Interviewer: The surface in question is a patch of helix, loop and strand on regX3, a sensory transduction protein from Bacillota, and the binder covering it is a nanobody.

The target sequence is: MKELLSRVNALIRRAYGQTEDKQLSFGGIVINTATRTVTRNGEKVMLAQREFDLLVYLCRNRNTAIPKEKLLSEVWGAFSEVEPSTLTVHIRWLREKLEDDPASPKYIKTVWRLGYMLEVDE

The starting design is: EVQLVESGGGLVQAGGSLGLSCSASGLTSDINQIGWYRQAPGKQREFVARINIIGLTKYADTVKGRFTISRDNAKNTVYLQMNSLKPEDTAVYYCSSKAINSPRYWGQGTLVTVSS

Modelled complex:
């Protein structure tokens, strides 16, 4: 009984997550997770695979500061030997493509001594 | 199952102080934040304050300087100290939790009434 309920709950989470995650947006940026496409103010923005994965992860956890180690493990894999600078570079690339001023980001924020956050008005 | 239990609500005179607490259980990840929202009659629920596991806080502009959020990680309990209360602070206060990769959860709410 408990195992069946757990499996049913997992299916419900997958269904709701799939539906809720199909399209994500903030500001003038629209992310389609099914087609893996991003537009900014209606114009297509080309993201590399890991840029897209990072952006989606941050957006699904918006207004939540995420530790660097967690971002590395969730986006690049738990046992990958990716250097921390890889994350820093991808954050910079996302800011260059999606922020009006990459040096003073409105959405993709650094959280001192922790990591990064996609911050939007609540 | 995530459970959030608020306490500390009540009636207080303007200019007074009141402390709220929220006891959280069943959180799915230690990467989480717990916070407070409030809803006055006829208004939309609005953000008040939040705090994450390492103690980083955020406040709504309307309460900044008057309210203080704090957290005891060992007890999974979050406190909201409300000072210099105004009649405009009258609302049902809801505890809310958001863990990484999880939906947001809500408590039942506790009523705070500030009389003039």
């Amino acid at each position: 009984m408990k195992e069946l309920l757990s499996r049913v709950n997992a299916l419900i989470r997958r269904a709701y997550g799939q539906t809720e995650d199909k399209q994500l947006s903030f500001g003038g940026i629209v992310i389609n997770t099914a087609t893996r496409t991003v537009t900014r103010n209606g114009e297509k923005v080309m993201l590399a695979q890991r840029e897209f994965d990072l952006l989606v992860y941050l957006c699904r956890n918006r207004n939540t500061a995420i530790p660097k180690e967690k971002l590395l493990s969730e986006v690049w894999g738990a046992f990958s030997e990716v250097e921390p600078s890889t994350l820093t570079v991808h954050i910079r690339w996302l800011r260059e493509k999606l922020e009006d001023d990459p040096a003073s980001p409105k959405y993709i924020k650094t959280v001192w001594r922790l990591g990064y956050m996609l911050e939007v008005d609540e | 199952e995530v459970q959030l239990v608020e306490s500390g609500g009540g009636l207080v005179q303007a200019g007074g102080s009141l402390g709220l607490s929220c006891s959280a259980s069943g959180l799915t990840s230690d990467i989480n934040q717990i916070g407070w929202y409030r809803q006055a009659p006829g208004k939309q629920r609005e953000f008040v304050a939040r705090i994450n596991i390492i103690g980083l806080t955020k406040y709504a502009d309307t309460v900044k300087g008057r309210f203080t959020i704090s957290r005891d990680n060992a007890k999974n309990t979050v406190y909201l100290q409300m000072n210099s209360l105004k009649p405009e602070d009258t609302a049902v206060y809801y505890c809310s939790s958001k863990a990484i990769n999880s939906p947001r959860y809500w408590g039942q709410g506790t009523l705070v009434t500030v009389s003039s």

What touches what?

Designer: Numbering sequentially along each chain, the binder's CDR3 meets the target around Y57, N61 and K70, and CDR1 lies by N63 and P67. CDR2 and the framework reach the target's L114, E119 and E122. All structures and binding effects here are computed estimates awaiting experimental confirmation.

Interviewer: The first candidate combines I100F and N101K in CDR3. I100 rests on the target's Y57, I66 and K70, while N101 touches Y57 and hydrogen-bonds to N61. Is that a predicted improvement or regression?

Designer: A regression, with no reliable placement of the binder. Added bulk or a positive charge near the target's K70 could be responsible.

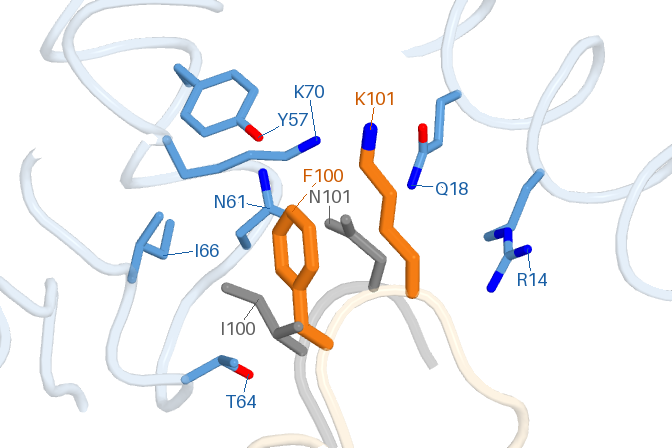
I100F and N101K near target Y57, N61 and K70, with old side chains gray, new ones orange and target residues blue. Dashes in these pictures mark polar contacts in a single prediction; the discussion ignores those that don't recur across predictions.

Interviewer: Should I100Y alone, replacing that same isoleucine, count as a predicted gain?

Designer: No, it loses binding and has no dependable pose. The ring may not fit there.

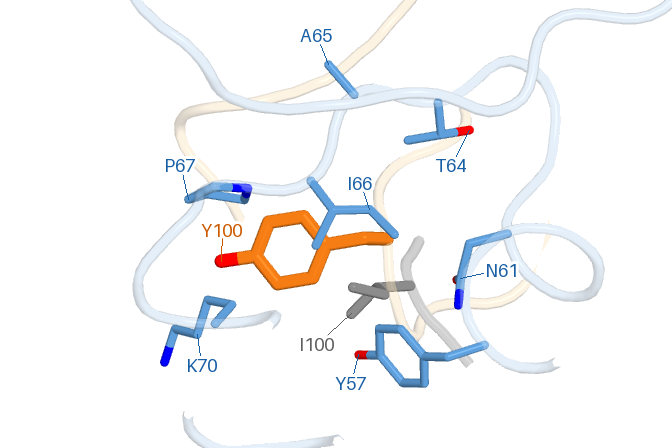
I100Y near target Y57, I66 and K70.

Interviewer: R50S removes CDR2's salt bridges to the target's E119 and E122. Predicted gain, loss or wash?

Designer: Loss. The pose becomes uncertain, plausibly because a short, neutral serine cannot pair with those acids.

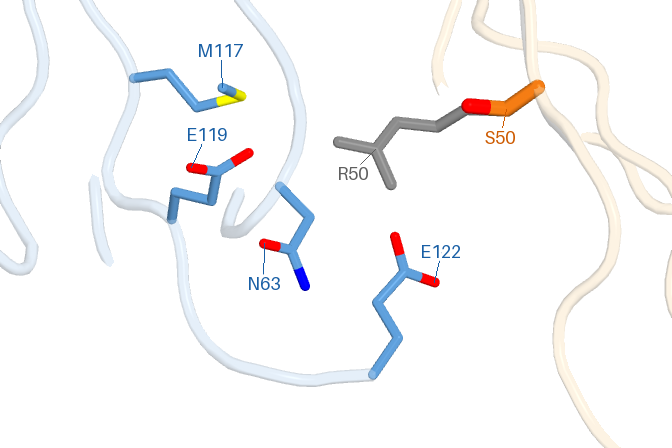
R50S, overlaid on the earlier pose, near target E119 and E122.

Interviewer: I100W puts tryptophan where isoleucine meets the target's Y57, I66 and K70. Is modelled binding preserved, improved or reduced?

Designer: Reduced, without a convincing pose. Aromatic bulk again seems poorly suited here.

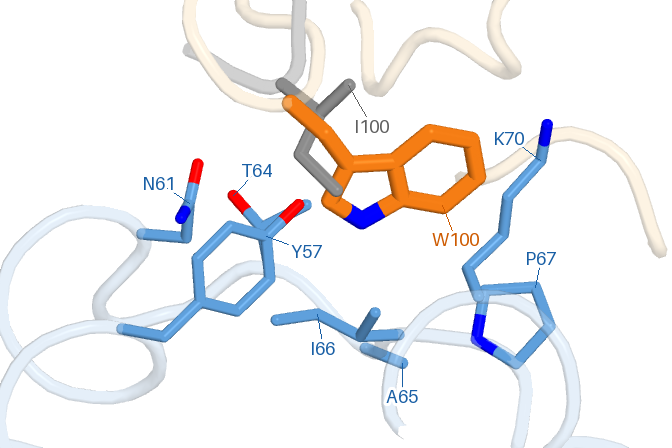
I100W near target Y57, I66 and K70.

Interviewer: CDR2's N52 only grazes the target's A65 and L114. Does N52Y bring stronger predicted binding?

Designer: Yes, much stronger, and it is carried forward. Y52 lies against the target's N63, T64, A65 and M117 and hydrogen-bonds to the N63 backbone, apparently filling underused space. The binder shifts, and its N32 engages T64 and A65. That outweighs, it seems, binder I31 leaving P67, R50 leaving E119 and I100 leaving Y57.

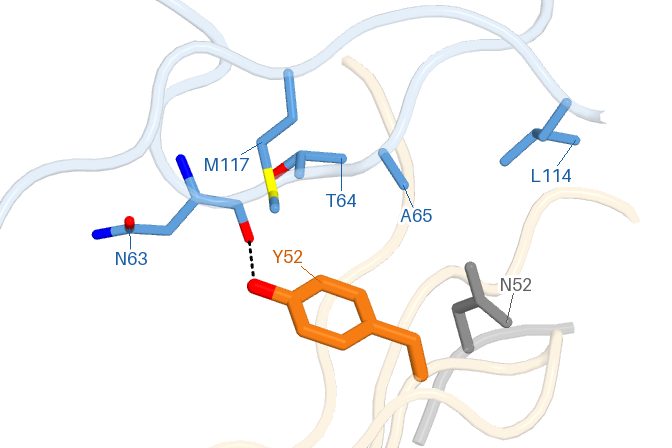
N52Y near target N63, T64, A65 and M117.

Interviewer: Y52S trades that ring and its bond to the target's N63 for serine. Does it strengthen or weaken the modelled complex?

Designer: Weakens it greatly. S52 keeps no lasting contact, the binder moves, and its N32 and K58 lose their partners. A hydroxyl without the ring's reach seems insufficient.

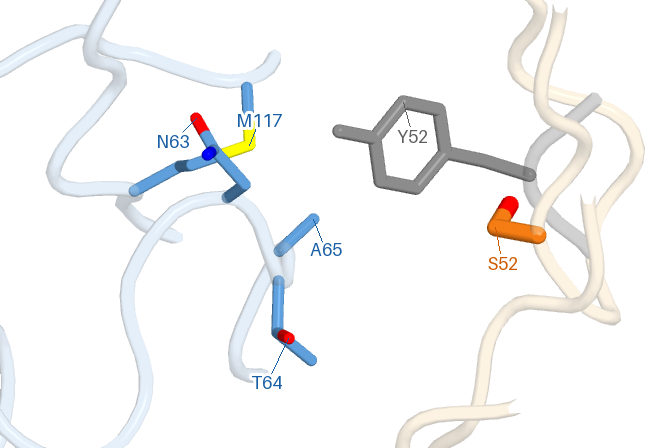
Y52S near target N63, T64, A65 and M117.

Interviewer: I100 now sits against the target's T64, I66 and K70. Is I100D a predicted improvement or regression over the best design so far?

Designer: A large regression, with no trustworthy pose. Despite the nearby lysine, partly burying a charge probably costs too much.

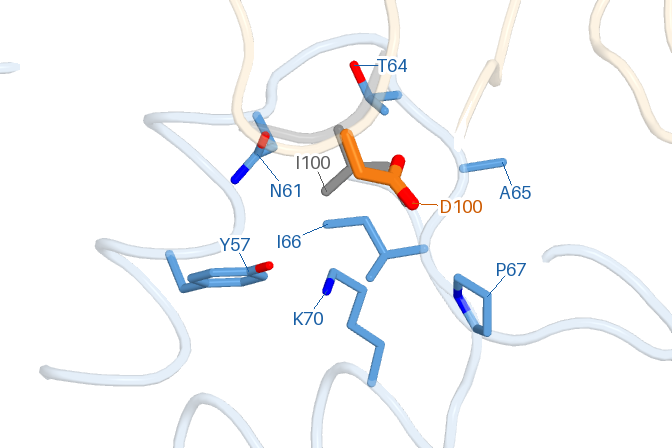
I100D, overlaid on the earlier pose, near target T64, I66 and K70.

Interviewer: Y52M with I100F changes both the tyrosine on the target's N63 loop and the isoleucine by I66 and K70. Is it expected to gain binding?

Designer: No, it loses heavily and finds no clear pose. Methionine lacks the ring and hydroxyl, and phenylalanine may crowd its site, but their effects can't be separated.

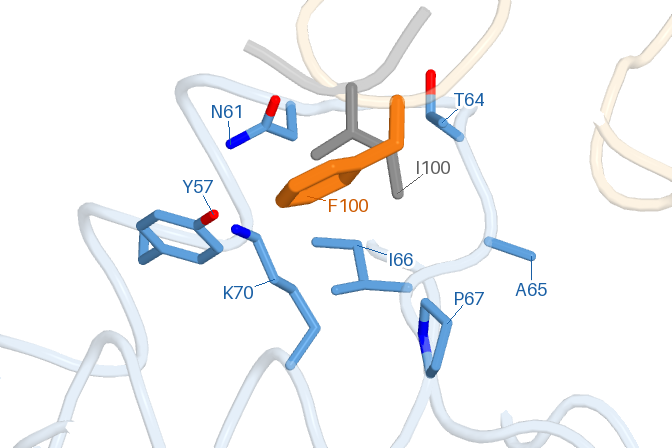
I100F near target T64, I66 and K70.

Interviewer: CDR1's N32 touches the target's T64 and hydrogen-bonds to the A65 backbone. A quick check on N32S: computed gain, loss or wash?

Designer: A large loss. Serine keeps those same contacts, so they don't explain it.

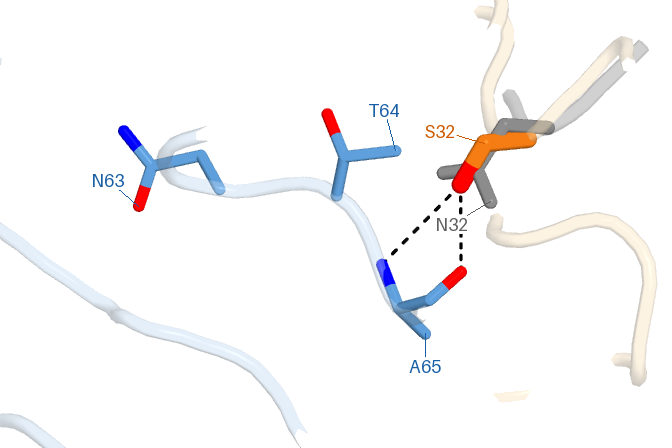
N32S near target T64 and A65.

Interviewer: CDR2's K58 forms a salt bridge with the target's E119. After K58R, is predicted binding preserved, improved or reduced?

Designer: Improved, so the swap stays. Arginine keeps the bridge and also rests against E119, while the binder's F47 regains contact with E122. The broad guanidinium group probably covers the acid better.

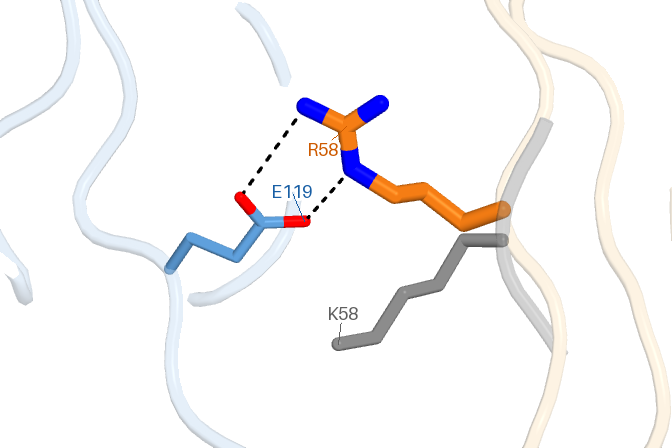
K58R near target E119.

Interviewer: Y52D with I100F replaces the ring on the target's N63 loop and the isoleucine against I66 and K70. Is stronger binding predicted?

Designer: No, far weaker, with no credible pose. Aspartate is a poor substitute for a packing ring, though either swap could be responsible.

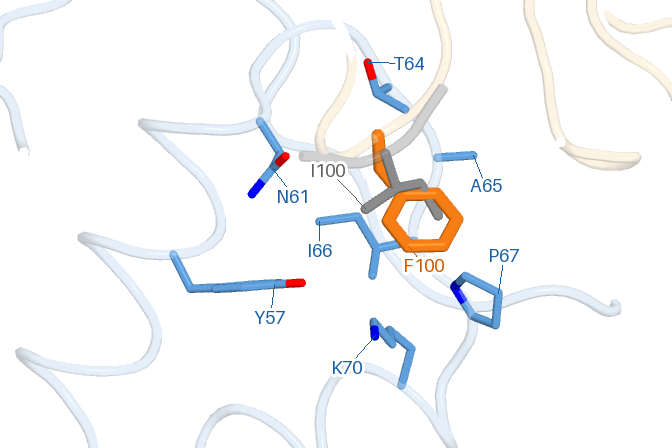
I100F near target I66 and K70.

Interviewer: Y52L with R58K changes the residues holding the target's N63 loop and E119. Does the modelled complex strengthen or weaken?

Designer: It weakens sharply. L52 merely brushes the target's A65 and V111. K58 bridges to E119 and D121 but approaches the target's positive K109. The binder shifts, losing its N32 contacts and Y37's bond to E122. Leucine probably can't replace the ring, although the lysine may contribute.

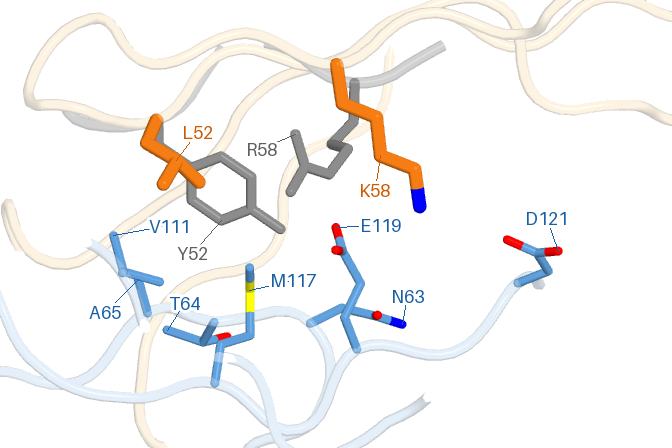
Y52L and R58K near target N63, A65, E119 and D121.

Interviewer: R50 now pairs with the target's E122. Is R50N a predicted improvement or regression?

Designer: A large regression. N50 holds nothing steadily, the pose moves, and the binder's Y37 and F47 leave E122 while Q33 leaves N63. Together with serine's result, that suggests a long, positive side chain anchors this region.

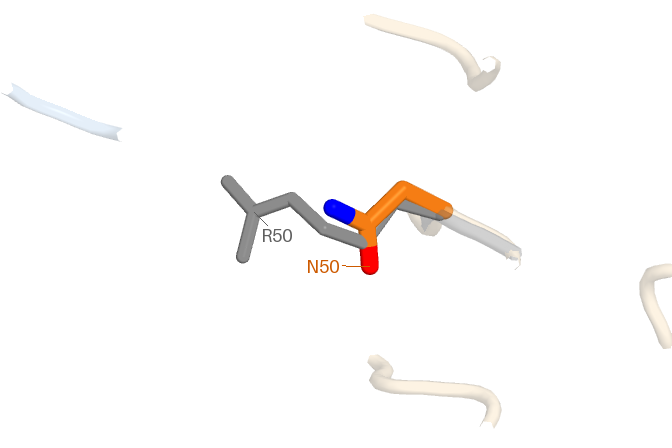
R50N, with the old binder overlaid on the new pose and no target residue close enough to draw.

Interviewer: N32W puts a large ring where asparagine meets the target's T64 and A65. Should we expect a gain in binding?

Designer: No, a steep loss, with no settled pose. Tryptophan may be too big, though smaller serine also loses, so size isn't everything.

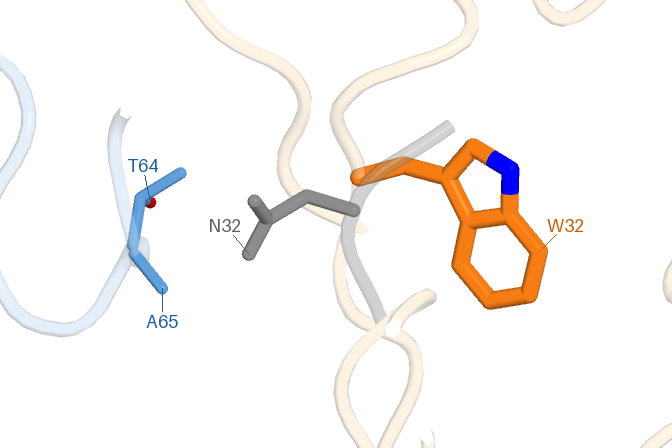
N32W near target T64 and A65.

Interviewer: CDR2's I54 leans on the target's L114. For I54D, is the prediction gain, loss or wash?

Designer: A large loss. Aspartate scarcely reaches the target's V111 and L114, and its charge likely suits those greasy neighbours badly.

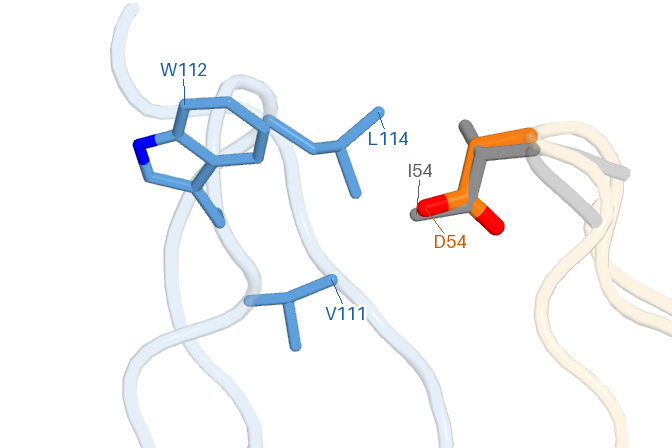
I54D near target V111, W112 and L114.

Interviewer: Next is Q33H with N101D. CDR1's Q33 hydrogen-bonds to the target's N63 backbone, and N101 to Y57 and N61. Is computed binding preserved, improved or reduced?

Designer: Improved, and both swaps are kept. The hydrogen bonds survive, and D101 adds a salt bridge to the target's K70. That may outweigh its closeness to the target's negative E74 and the binder's I100 leaving I66, but neither swap can take sole credit.

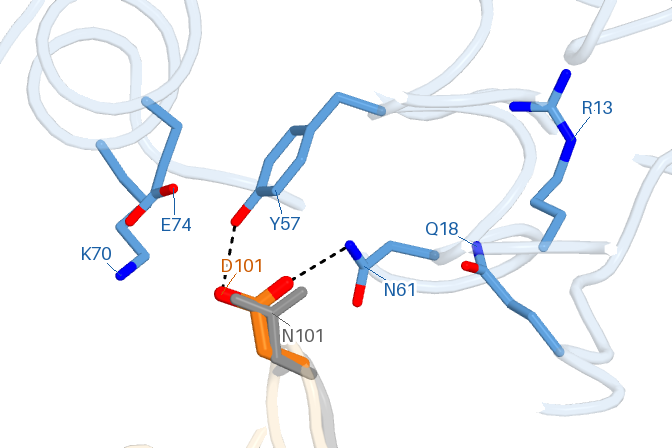
N101D near target Y57, N61, K70 and E74.

Interviewer: Now K98A with D101H. CDR3's K98 just skims the target's N61 and T64, while D101 holds Y57, N61 and K70. Does predicted binding get stronger?

Designer: No, much weaker, and the placement is unreliable. Histidine gives up the negative charge facing K70, but losing the binder's lysine could matter too.

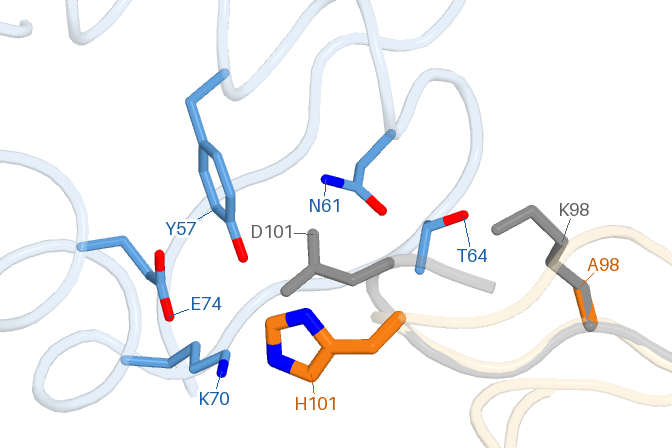
D101H and K98A, overlaid on the earlier pose, near target Y57, N61 and K70.

Interviewer: I100 now has only glancing contacts, including the target's Y57, I66 and K70. Does I100N strengthen or weaken the modelled complex?

Designer: Weakens it greatly. The binder shifts, and N100 touches the target's R62 and bonds to its backbone. The binder's N32 and H33 lose their backbone hydrogen bonds. With aromatic and polar replacements all losing, I infer that isoleucine's shape and hydrophobicity help seat the binder.

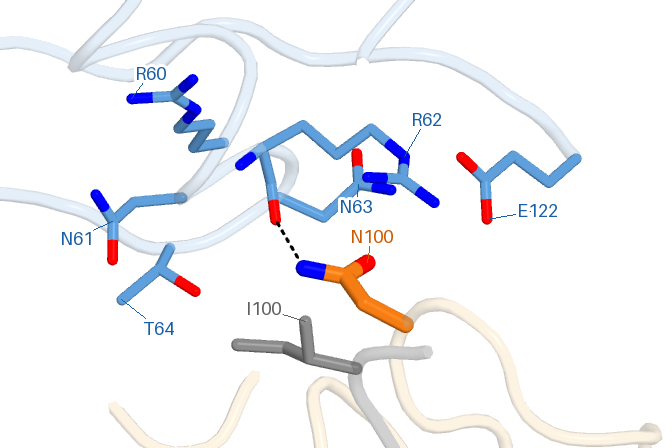
I100N, with the old binder overlaid on the new pose, near target R62, N63 and T64.

Interviewer: I54V shortens the side chain against the target's L114. Is that a predicted improvement or regression?

Designer: Neither; it performs on par and isn't adopted. Valine still meets L114, and the binder's Y52 picks up T64. Staying hydrophobic seems to matter more than exact length.

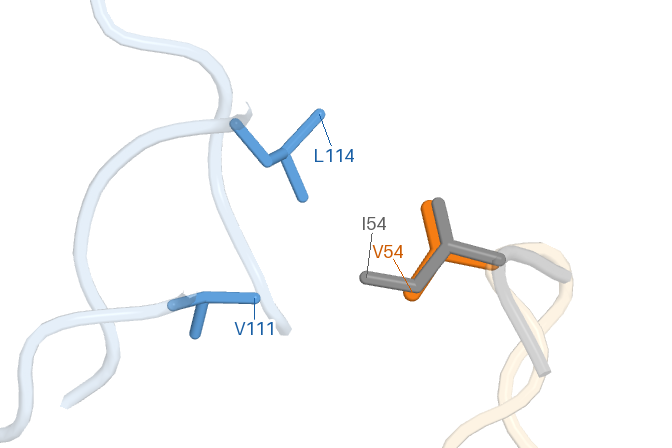
I54V near target V111 and L114.

Interviewer: Which design comes out best overall?

Designer: The one carrying Q33H, N52Y, K58R and N101D. It is predicted to bind far better than the start, with a confidently modelled interface.

Its sequence is: EVQLVESGGGLVQAGGSLGLSCSASGLTSDINHIGWYRQAPGKQREFVARIYIIGLTRYADTVKGRFTISRDNAKNTVYLQMNSLKPEDTAVYYCSSKAIDSPRYWGQGTLVTVSS

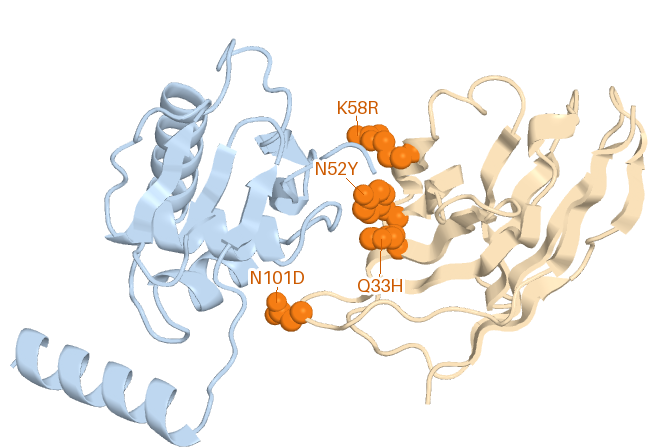
The final complex, with the target pale blue, the binder pale orange and side chains that differ from the start as orange spheres.

Interviewer: So what does this target want from a binder?

Designer: On the target's N63 to A65 loop, the predictions favor tyrosine at binder position 52, supplying both a ring and a backbone hydrogen bond. Beside it they favor asparagine at 32 and a hydrogen-bonding residue at 33. The target's E122 and E119 call for arginines at binder positions 50 and 58, with framework Y37 and F47 also meeting E122. Its L114 suits isoleucine or valine at 54. Aspartate at 101 fits the target's Y57, N61 and K70, though its benefit appears only together with histidine at 33.

The predictions argue against giving up the ring at 52, short neutral residues at 50, an acid at 54, and serine or tryptophan at 32. They also favor keeping isoleucine at 100, avoiding both aromatic and polar replacements, however light its contacts look.